The target was a ubiquitin-like domain-containing protein from unclassified viruses.

Target sequence, possibly a single domain: MQLFTRGLYKCTLDVTSDTTVIELFDMIMTKMSWVCREDVYIIHNGRVLDITSDMTISEAKIKQLATLDICGRLRGNCPKCNDVSNSITKNND

Starting minibinder sequence: PLSMEEAFNIAKNIVLKLTGEPIISYEAMKYPNPDDYKGEYSEYHFYFDTENFIAWGIYDIRKDILRVKVVRLQ

Backbone model:
């Protein structure tokens, strides 16, 4: 079955319904060596996927041709991010 | 709080300043906050590509805070 991603990285994934959410996340992280695993989460149907679960794609109700949103979290002290610059801005209106 | 368009333009300018490169492509989306189990808090997410960088901005609507991160692609 095919899945699509958007957000931090846009790609097509070829998986089976028996693929676990952890395996899916590992597949995605292999494609994004420039970002720390701890800074990434996935949204499907408006809900954050539990990447610590043994749940399969079928059990998570992820269907053929679904789009997964690959989201970045912003936190300090990322060991992989040697060229990272962070800026915090508050609206002053 | 800022609108999505207002927050996007601020994030874009920060990315331009940090990378020194033109933006090749971008996306802007509204997502639930990952630390909010009710899904009542929303964030605007902005994803930017330049020739040598991936960048993203997250505007927390409730806190009125914009954060931006830039990562070099090599």
């Amino acid at each position: 079955m095919q899945l699509f991603t958007r957000g931090l990285y846009k790609c097509t994934l070829d998986v089976t319904s028996d693929t676990t959410v952890i395996e899916l996340f590992d597949m995605i992280m292999t494609k994004m060596s420039w970002v720390c695993r701890e800074d990434v989460y996935i949204i499907h149907n408006g809900r954050v996927l539990d990447i610590t679960s043994d749940m399969t794609i079928s059990e998570a109700k992820i269907k053929q041709l679904a789009t997964l949103d690959i989201c970045g979290r912003l936190r300090g002290n990322c060991p992989k991010c040697n060229d990272v610059s962070n800026s915090i801005t508050k609206n002053n209106d | 709080p800022l609108s999505m368009e207002e927050a996007f333009n601020i994030a874009k300018n920060i990315v331009l300043k940090l990378t020194g490169e033109p933006i090749i492509s971008y996306e802007a989306m509204k997502y639930p906050n990952p630390d909010d189990y009710k899904g009542e808090y929303s964030e605007y997410h902005f994803y930017f590509d330049t020739e040598n960088f991936i960048a993203w901005g997250i505007y927390d609507i409730r806190k009125d805070i914009l954060r931006v991160k830039v990562v070099r692609l090599q």

None of these binders was made or assayed; all structures and binding effects were predicted.

The first variant introduced Leu2Tyr, His45Phe and Leu66Met into the template, meaning the best design so far, initially the starting minibinder. His45, on binder strand 2, had hydrogen-bonded to target Tyr41; Leu66, on strand 4, had grazed target Ser87, Ile88 and Thr89; loop residue Leu2 had no steady contact. What the replacements did was reduce predicted binding. No reliable pose emerged, though phenylalanine's inability to keep the hydrogen bond may have contributed.

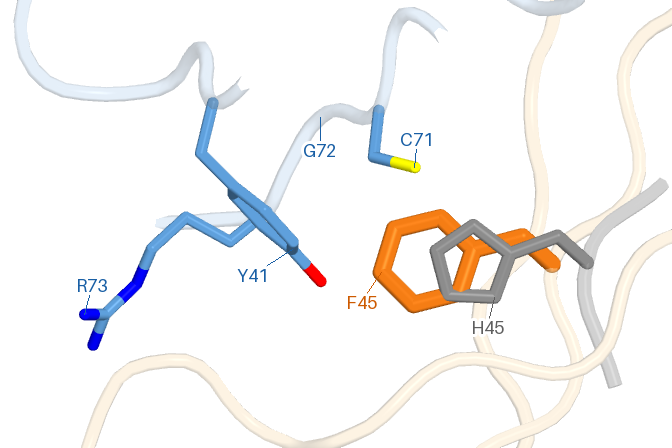
His45Phe, with the old side chain gray, the new one orange, and target Tyr41, Cys71, Gly72 and Arg73 blue. Only one of the repeated predictions is pictured each time, with dashes for its possible hydrogen bonds; a bond that most other predictions lack is treated as absent in the text.

His45Leu replaced the same histidine, alongside Arg67Asn on strand 4, where arginine had rested against target Leu74. Where these were made, predicted affinity slipped. Leu45 met target Cys71, and Asn67 kept the Leu74 contact while hydrogen-bonding to target Ser87. This apparently failed to offset the lost Tyr41 bond and lost bonds from binder Glu27 and Tyr47 to the target backbone.

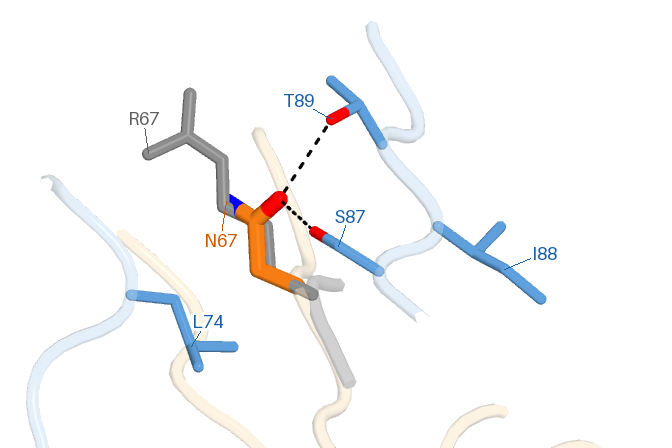
Arg67Asn with target Leu74, Ser87, Ile88 and Thr89.

Val70Ile enlarged a strand 4 residue that had brushed target Asp83, Val84 and Ser85. Modelled target engagement was comparable to that of the template, which was retained. Isoleucine only skimmed Val84, so its extra carbon probably found little to bury.

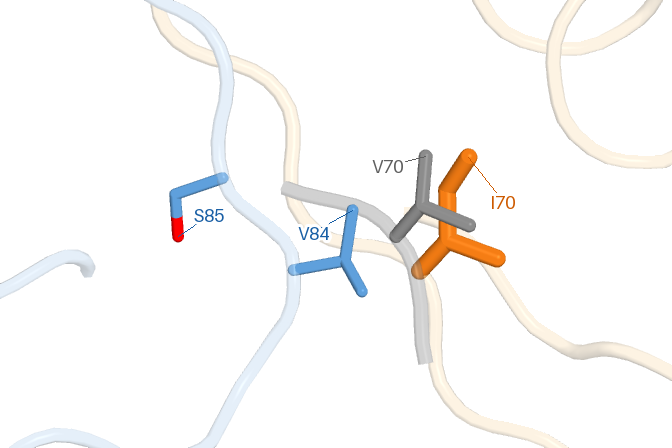
Val70Ile beside target Val84 and Ser85.

His45Glu and Leu66Trp revisited the partner of target Tyr41 and the light contact around target Ile88. In short, predicted binding was far worse. No dependable pose was obtained; an acid at the interface or a bulky indole at its margin could each have been responsible.

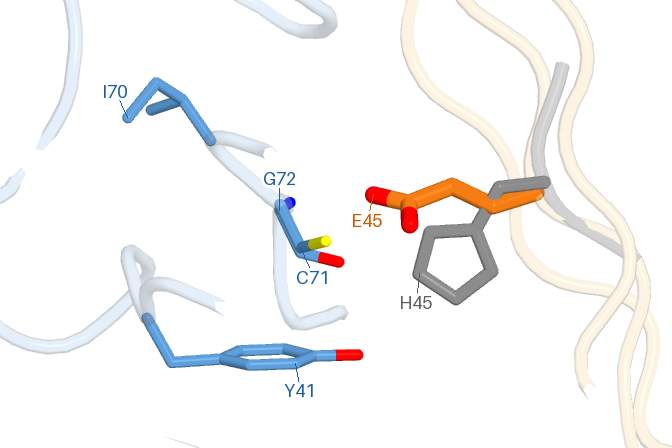
His45Glu laid onto the earlier pose, with target Tyr41, Ile70, Cys71 and Gly72.

Ile14His changed a helix 1 residue without steady target contact, and Val71Trp a strand 4 residue lying against target Trp34. The predicted outcome was a loss of affinity. The complex could not be placed with confidence, perhaps because tryptophan crowded Trp34 or histidine disturbed the binder's own packing.

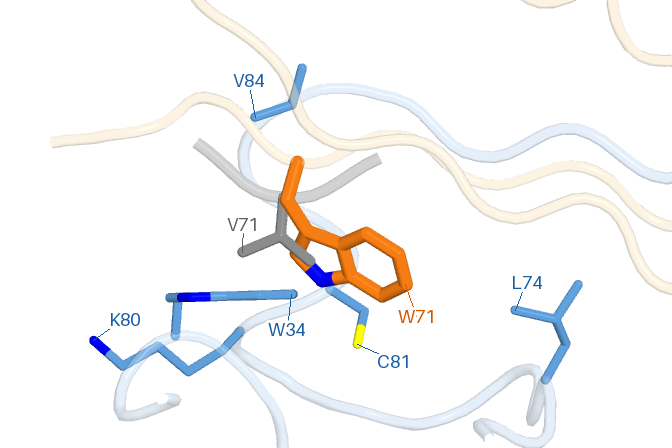
Val71Trp with target Trp34, Leu74, Lys80, Cys81 and Val84.

Tyr31Lys and Trp56Met removed two aromatics. Tyr31, on strand 1, had contacted target Ile43, Asp69 and Cys71, hydrogen-bonding to Asp69; Trp56, on strand 3, had covered target Leu8, Gly72 and Leu74. The variant's predicted grip was about the same, and the template stayed. Lys31 merely brushed target Tyr41, but Met56 preserved the tryptophan's contacts and binder Met29 reached Asp69, possibly compensating.

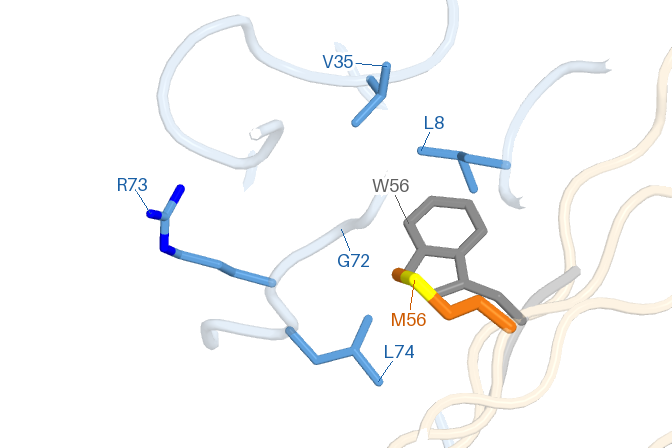
Trp56Met among target Leu8, Val35, Gly72, Arg73 and Leu74.

Tyr47Glu was paired with Lys63Asn, at a loop position without steady contact. Tyr47, on strand 2, had lain against target Gly7, Leu8 and Cys71 and hydrogen-bonded to the target's Gly72 backbone. Together the replacements reduced predicted binding, and the pose was uncertain. A short, charged side chain was probably a poor substitute for a ring on this uncharged patch.

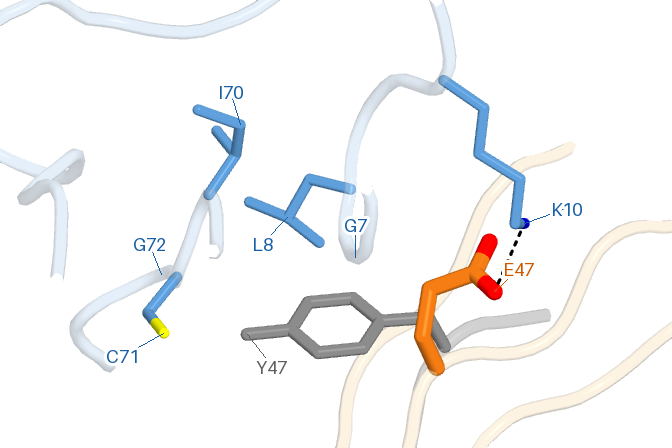
Tyr47Glu with target Gly7, Leu8, Lys10, Cys71 and Gly72.

Glu27Asp shortened a strand 1 residue that had hydrogen-bonded to the backbone of target Gly7, while Gly57Leu changed a noncontacting position on strand 3. With these replacements, predicted affinity climbed, and the variant became the template. Asp27 kept the bond, touched target Arg6 and formed a salt bridge with target Lys10. Binder His45 lost its bond to target Tyr41, and binder Lys69 its salt bridge to target Asp39. The shorter acid may have positioned its charge better, or leucine may have steadied the sheet.

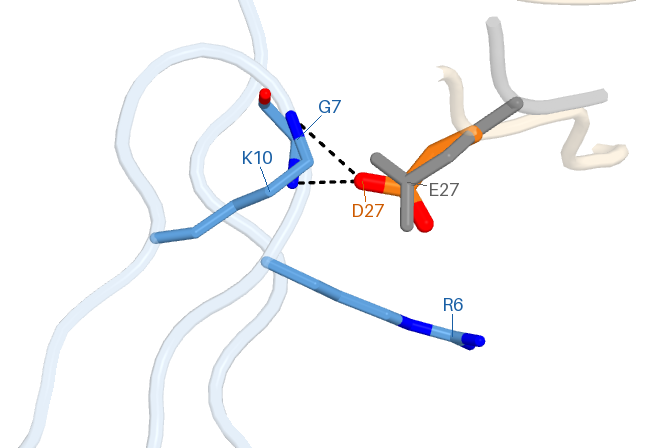
Glu27Asp with target Arg6, Gly7 and Lys10.

Tyr31Arg and Tyr47Ala replaced the tyrosines bonded to target Asp69 and Gly72, and Arg72Asn a strand 4 residue grazing target Asp83. Computed engagement was reduced relative to the template. Arg31 touched target Ile43 and Cys71 without the Asp69 bond, and Ala47 reached only target Gly7. Since losing Tyr31 had once been tolerated, truncating Tyr47 seemed the likelier cause.

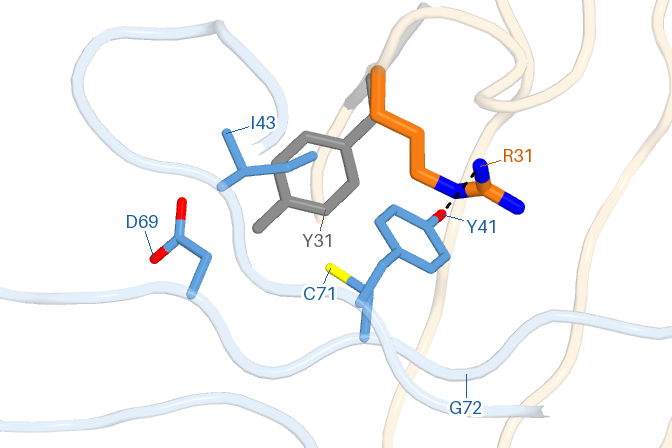
Tyr31Arg with target Tyr41, Ile43, Asp69 and Cys71.

Ile14Val, Glu43Val and Trp56Asp were combined next. Ile14 had no steady partner, Glu43 on strand 2 had skimmed target Tyr41, and Trp56 now spanned target Leu8, Trp34, Val35, Gly72 and Leu74. The prediction, briefly, was much worse binding. No trustworthy pose resulted. Methionine had been tolerated at binder position 56, suggesting that charge on this hydrophobic surface was the main problem.

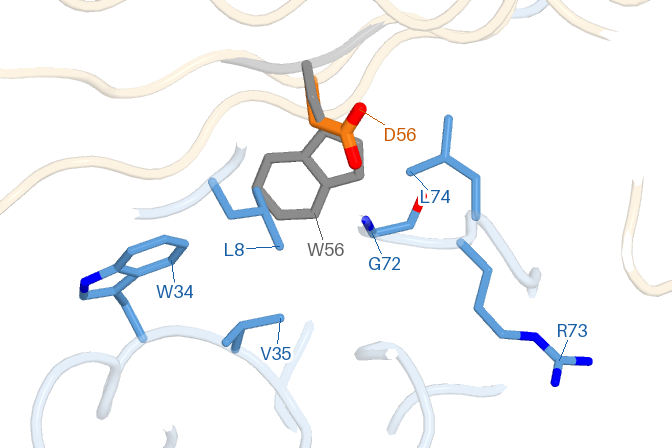
Trp56Asp laid onto the earlier pose, with target Leu8, Trp34, Val35, Gly72 and Leu74.

Tyr47Thr removed the ring over target Gly7 and Leu8, and Asp64Gln altered a strand 4 residue brushing target Thr89 and Lys90. A large loss of affinity was predicted. The pose shifted, and Thr47, though still touching Gly7 and Leu8, bonded to the target backbone at Gly7 instead of Gly72. Binder Asp49 also lost a salt bridge with target Lys10. Threonine plausibly lacked the tyrosine's reach.

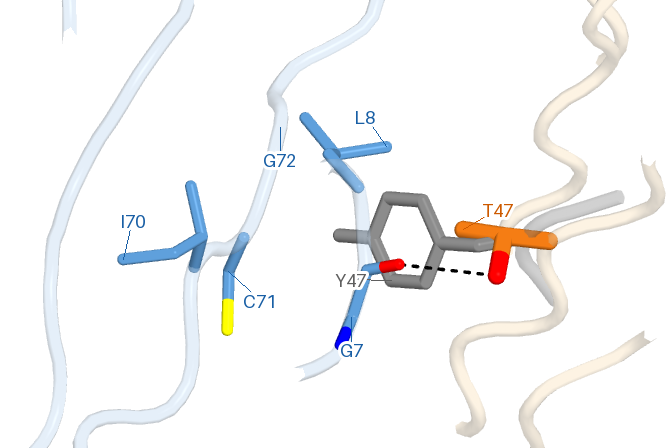
Tyr47Thr with target Gly7, Leu8, Cys71 and Gly72.

Asn33Asp and Leu73Ile both fell in binder loops, where Asn33 had no steady partner and Leu73 had leaned on target Trp34. The modelled grip was tighter than before, and both were carried forward. Ile73 stayed on Trp34, and Asp33 remained unpartnered. Binder Trp56 left Trp34 but bonded to the backbone of target Arg73, while binder Lys69 regained target Asp39 and binder Asp27 settled against target Lys10. The benefit may therefore have been indirect, and neither replacement was isolated.

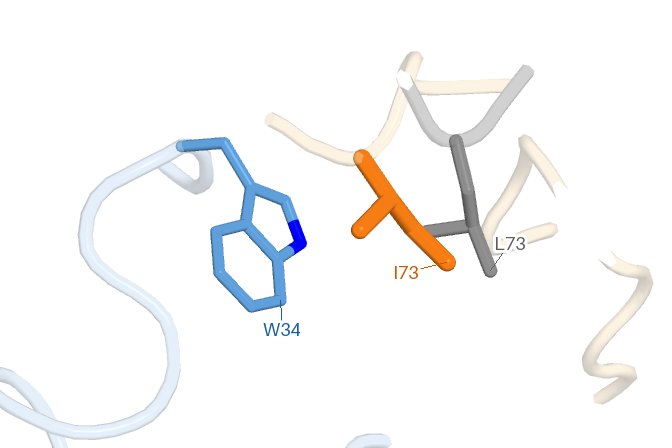
Leu73Ile beside target Trp34.

Glu51Lys reversed the charge of a loop residue with no lasting target contact. What it did was lower predicted binding. Lys51 found no partner either, but the pose moved and binder Asp27 lost its packing against target Lys10. The local contacts did not explain this.

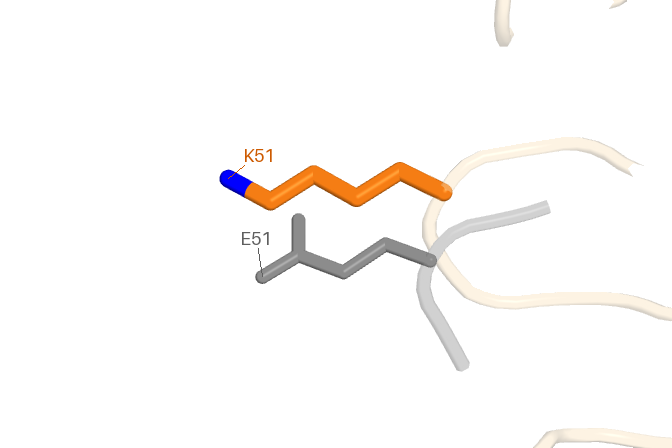
Glu51Lys, with no target residue close enough to draw.

Ser25Asn changed a strand 1 residue grazing target Lys10, and Ile54Val trimmed a strand 3 residue resting on target Trp34. Where both were made, predicted affinity fell sharply. In a shifted pose, Asn25 still only grazed Lys10, and Val54 scarcely reached target Leu8 and Trp34. Thinner hydrophobic contact was one possible cause, but the pair could not establish it.

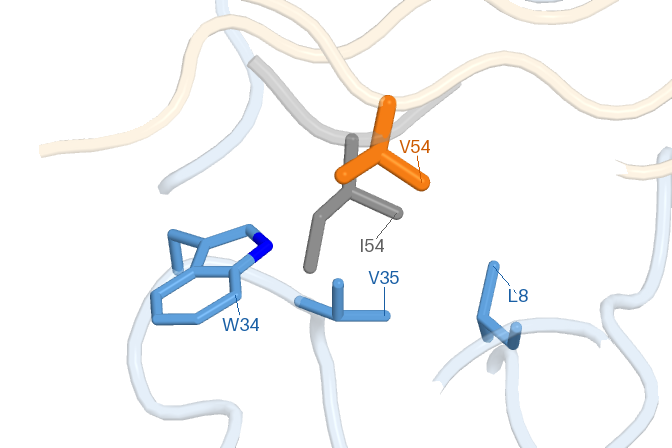
Ile54Val with target Leu8, Trp34 and Val35.

Ser25Asn was then made alone, at the same glancing contact with target Lys10. Modelled engagement was greatly reduced relative to the template, so a large drop did not require Ile54Val. Asn25 added no firm contact, and binder Asp49 lost its salt bridge to Lys10, suggesting that in this setting the amide disturbed the lysine's pairing.

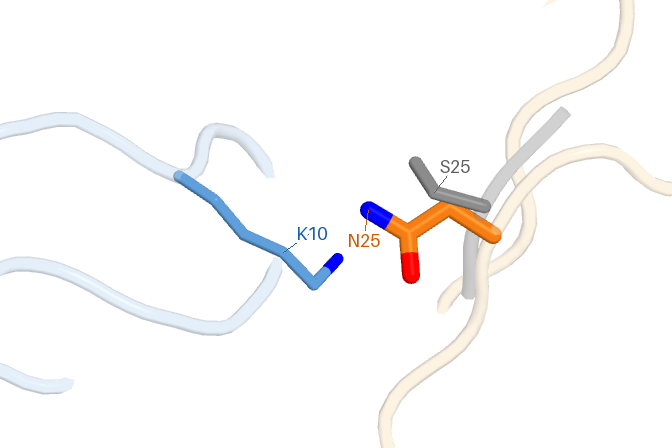
Ser25Asn beside target Lys10.

Ser25Asn, Glu51Lys and Ile54Val together changed the residue near target Lys10, the unpartnered loop acid and a contact with target Trp34. In brief, predicted binding was worse. Asn25 and Val54 made only faint contacts and Lys51 no steady one, while binder Asp27 again lost packing against Lys10. The contacts did not show why the drop was smaller than without Glu51Lys.

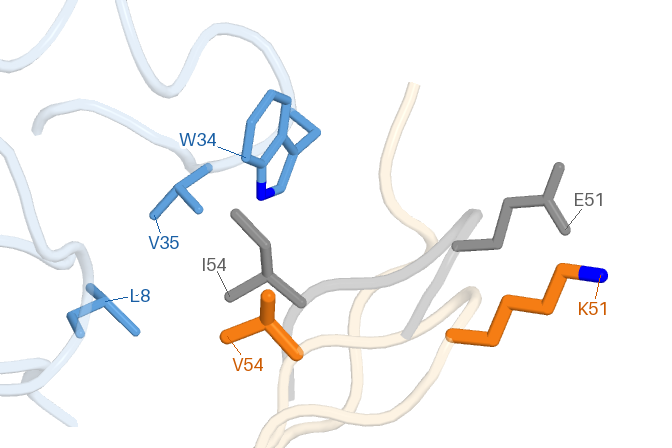
Ile54Val and Glu51Lys, with target Leu8, Trp34 and Val35.

Ser25Asn and Ile54Val, beside target Lys10 and Trp34 respectively, were next joined by Ser42Gly, at a strand 2 position lacking steady contact. The predicted outcome was a gain of affinity, and all three entered the template. Asn25 and Val54 still touched lightly and Gly42 had no partner, but binder Lys17, Met29 and Val68 gained contacts with target Asp93, Gly7 and Ile88, respectively. Ser42Gly was the only difference from the much weaker double variant, so it accounted for the reversal in this background, perhaps by letting the backbone adjust.

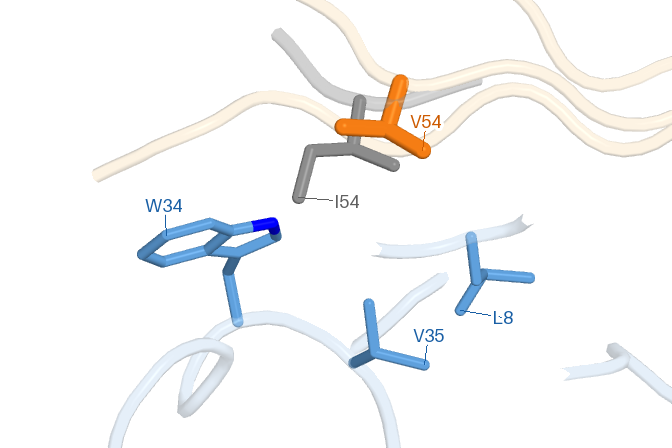
Ile54Val near target Leu8, Trp34 and Val35.

Ile73Thr placed a smaller, more polar residue at the loop position lying against target Trp34. The variant's computed grip was tighter, and it became the template. Thr73 kept that contact, binder Val54 closed onto Trp34, and binder Asp27 met target Arg6, although the new Lys17 and Met29 contacts lapsed. The smaller branched side chain may have let the sheet sit closer to the target's indole.

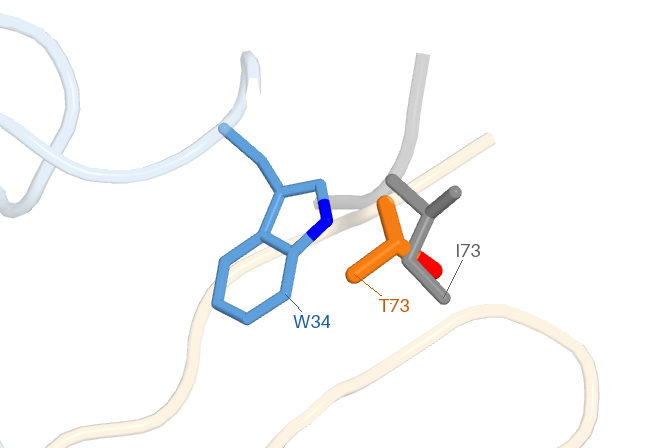
Ile73Thr beside target Trp34.

Met29Lys and Tyr31Leu altered strand 1, where methionine had touched target Arg6 and Asp69, and tyrosine target Ile43, Asp69 and Cys71. Their effect was to reduce predicted binding. Lys29 formed a salt bridge with Asp69 but sat close to the like charge of Arg6, and Leu31 lost the Asp69 hydrogen bond and the Cys71 contact. Binder Asp27 switched its salt bridge from target Lys10 to Arg6. Repulsion and lost contacts probably outweighed the new pairings.

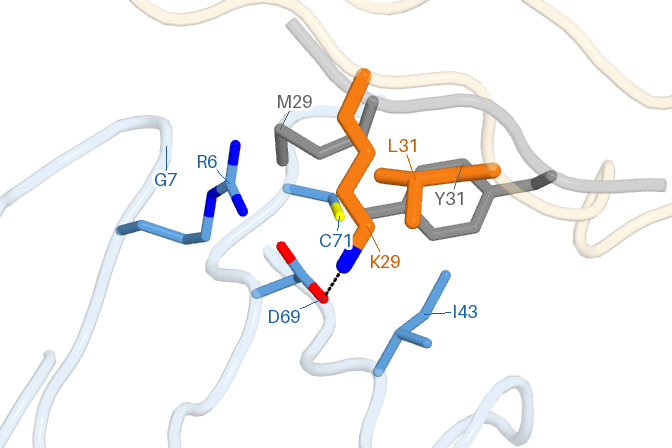
Tyr31Leu and Met29Lys with target Arg6, Gly7, Ile43, Asp69 and Cys71.

The best design carried Ser25Asn, Glu27Asp, Asn33Asp, Ser42Gly, Ile54Val, Gly57Leu and Leu73Thr. It was predicted to bind far better than the starting minibinder, through a confidently modelled interface.

Final sequence: PLSMEEAFNIAKNIVLKLTGEPIINYDAMKYPDPDDYKGEYGEYHFYFDTENFVAWLIYDIRKDILRVKVVRTQ

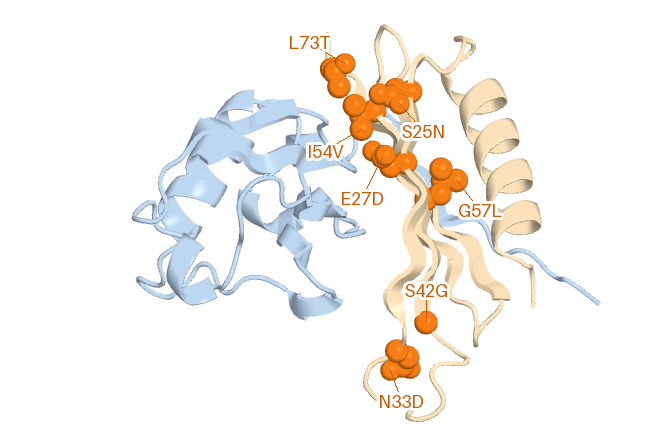
The final complex, with the target pale blue, the binder pale orange and side chains differing from the start as orange spheres.

The predictions favored a binder sheet with a nonpolar center. Binder position 47 preferred tyrosine, whose ring covered target Gly7, Leu8 and Cys71 while it bonded to the target's Gly72 backbone. Position 56 called for a large hydrophobic side chain, tryptophan or possibly methionine, over target Leu8 and Leu74, with binder Ile58, Arg67 and Lys69 also surrounding Leu74. Target Trp34 was best met by compact branched residues, binder Val54, Val71 and Thr73.

Around this center, the favored design paired the acids Asp27 and Asp49 with target Lys10, set uncharged Met29 between target Arg6 and Asp69, and kept Tyr31 bonded to Asp69, although that tyrosine was dispensable in one combination. Binder Leu66 added a backbone hydrogen bond to target Ile88.

The predictions disfavored variants with an acid at binder position 45, 47 or 56, a small residue at 47, a hydrophobic replacement for His45, tryptophan at 71, or lysine at 29 or 51, although most of these came with other replacements. Weakened contact with target Lys10 repeatedly accompanied poorer predicted binding, and Asn25 was favored only in the company of Gly42 and Val54.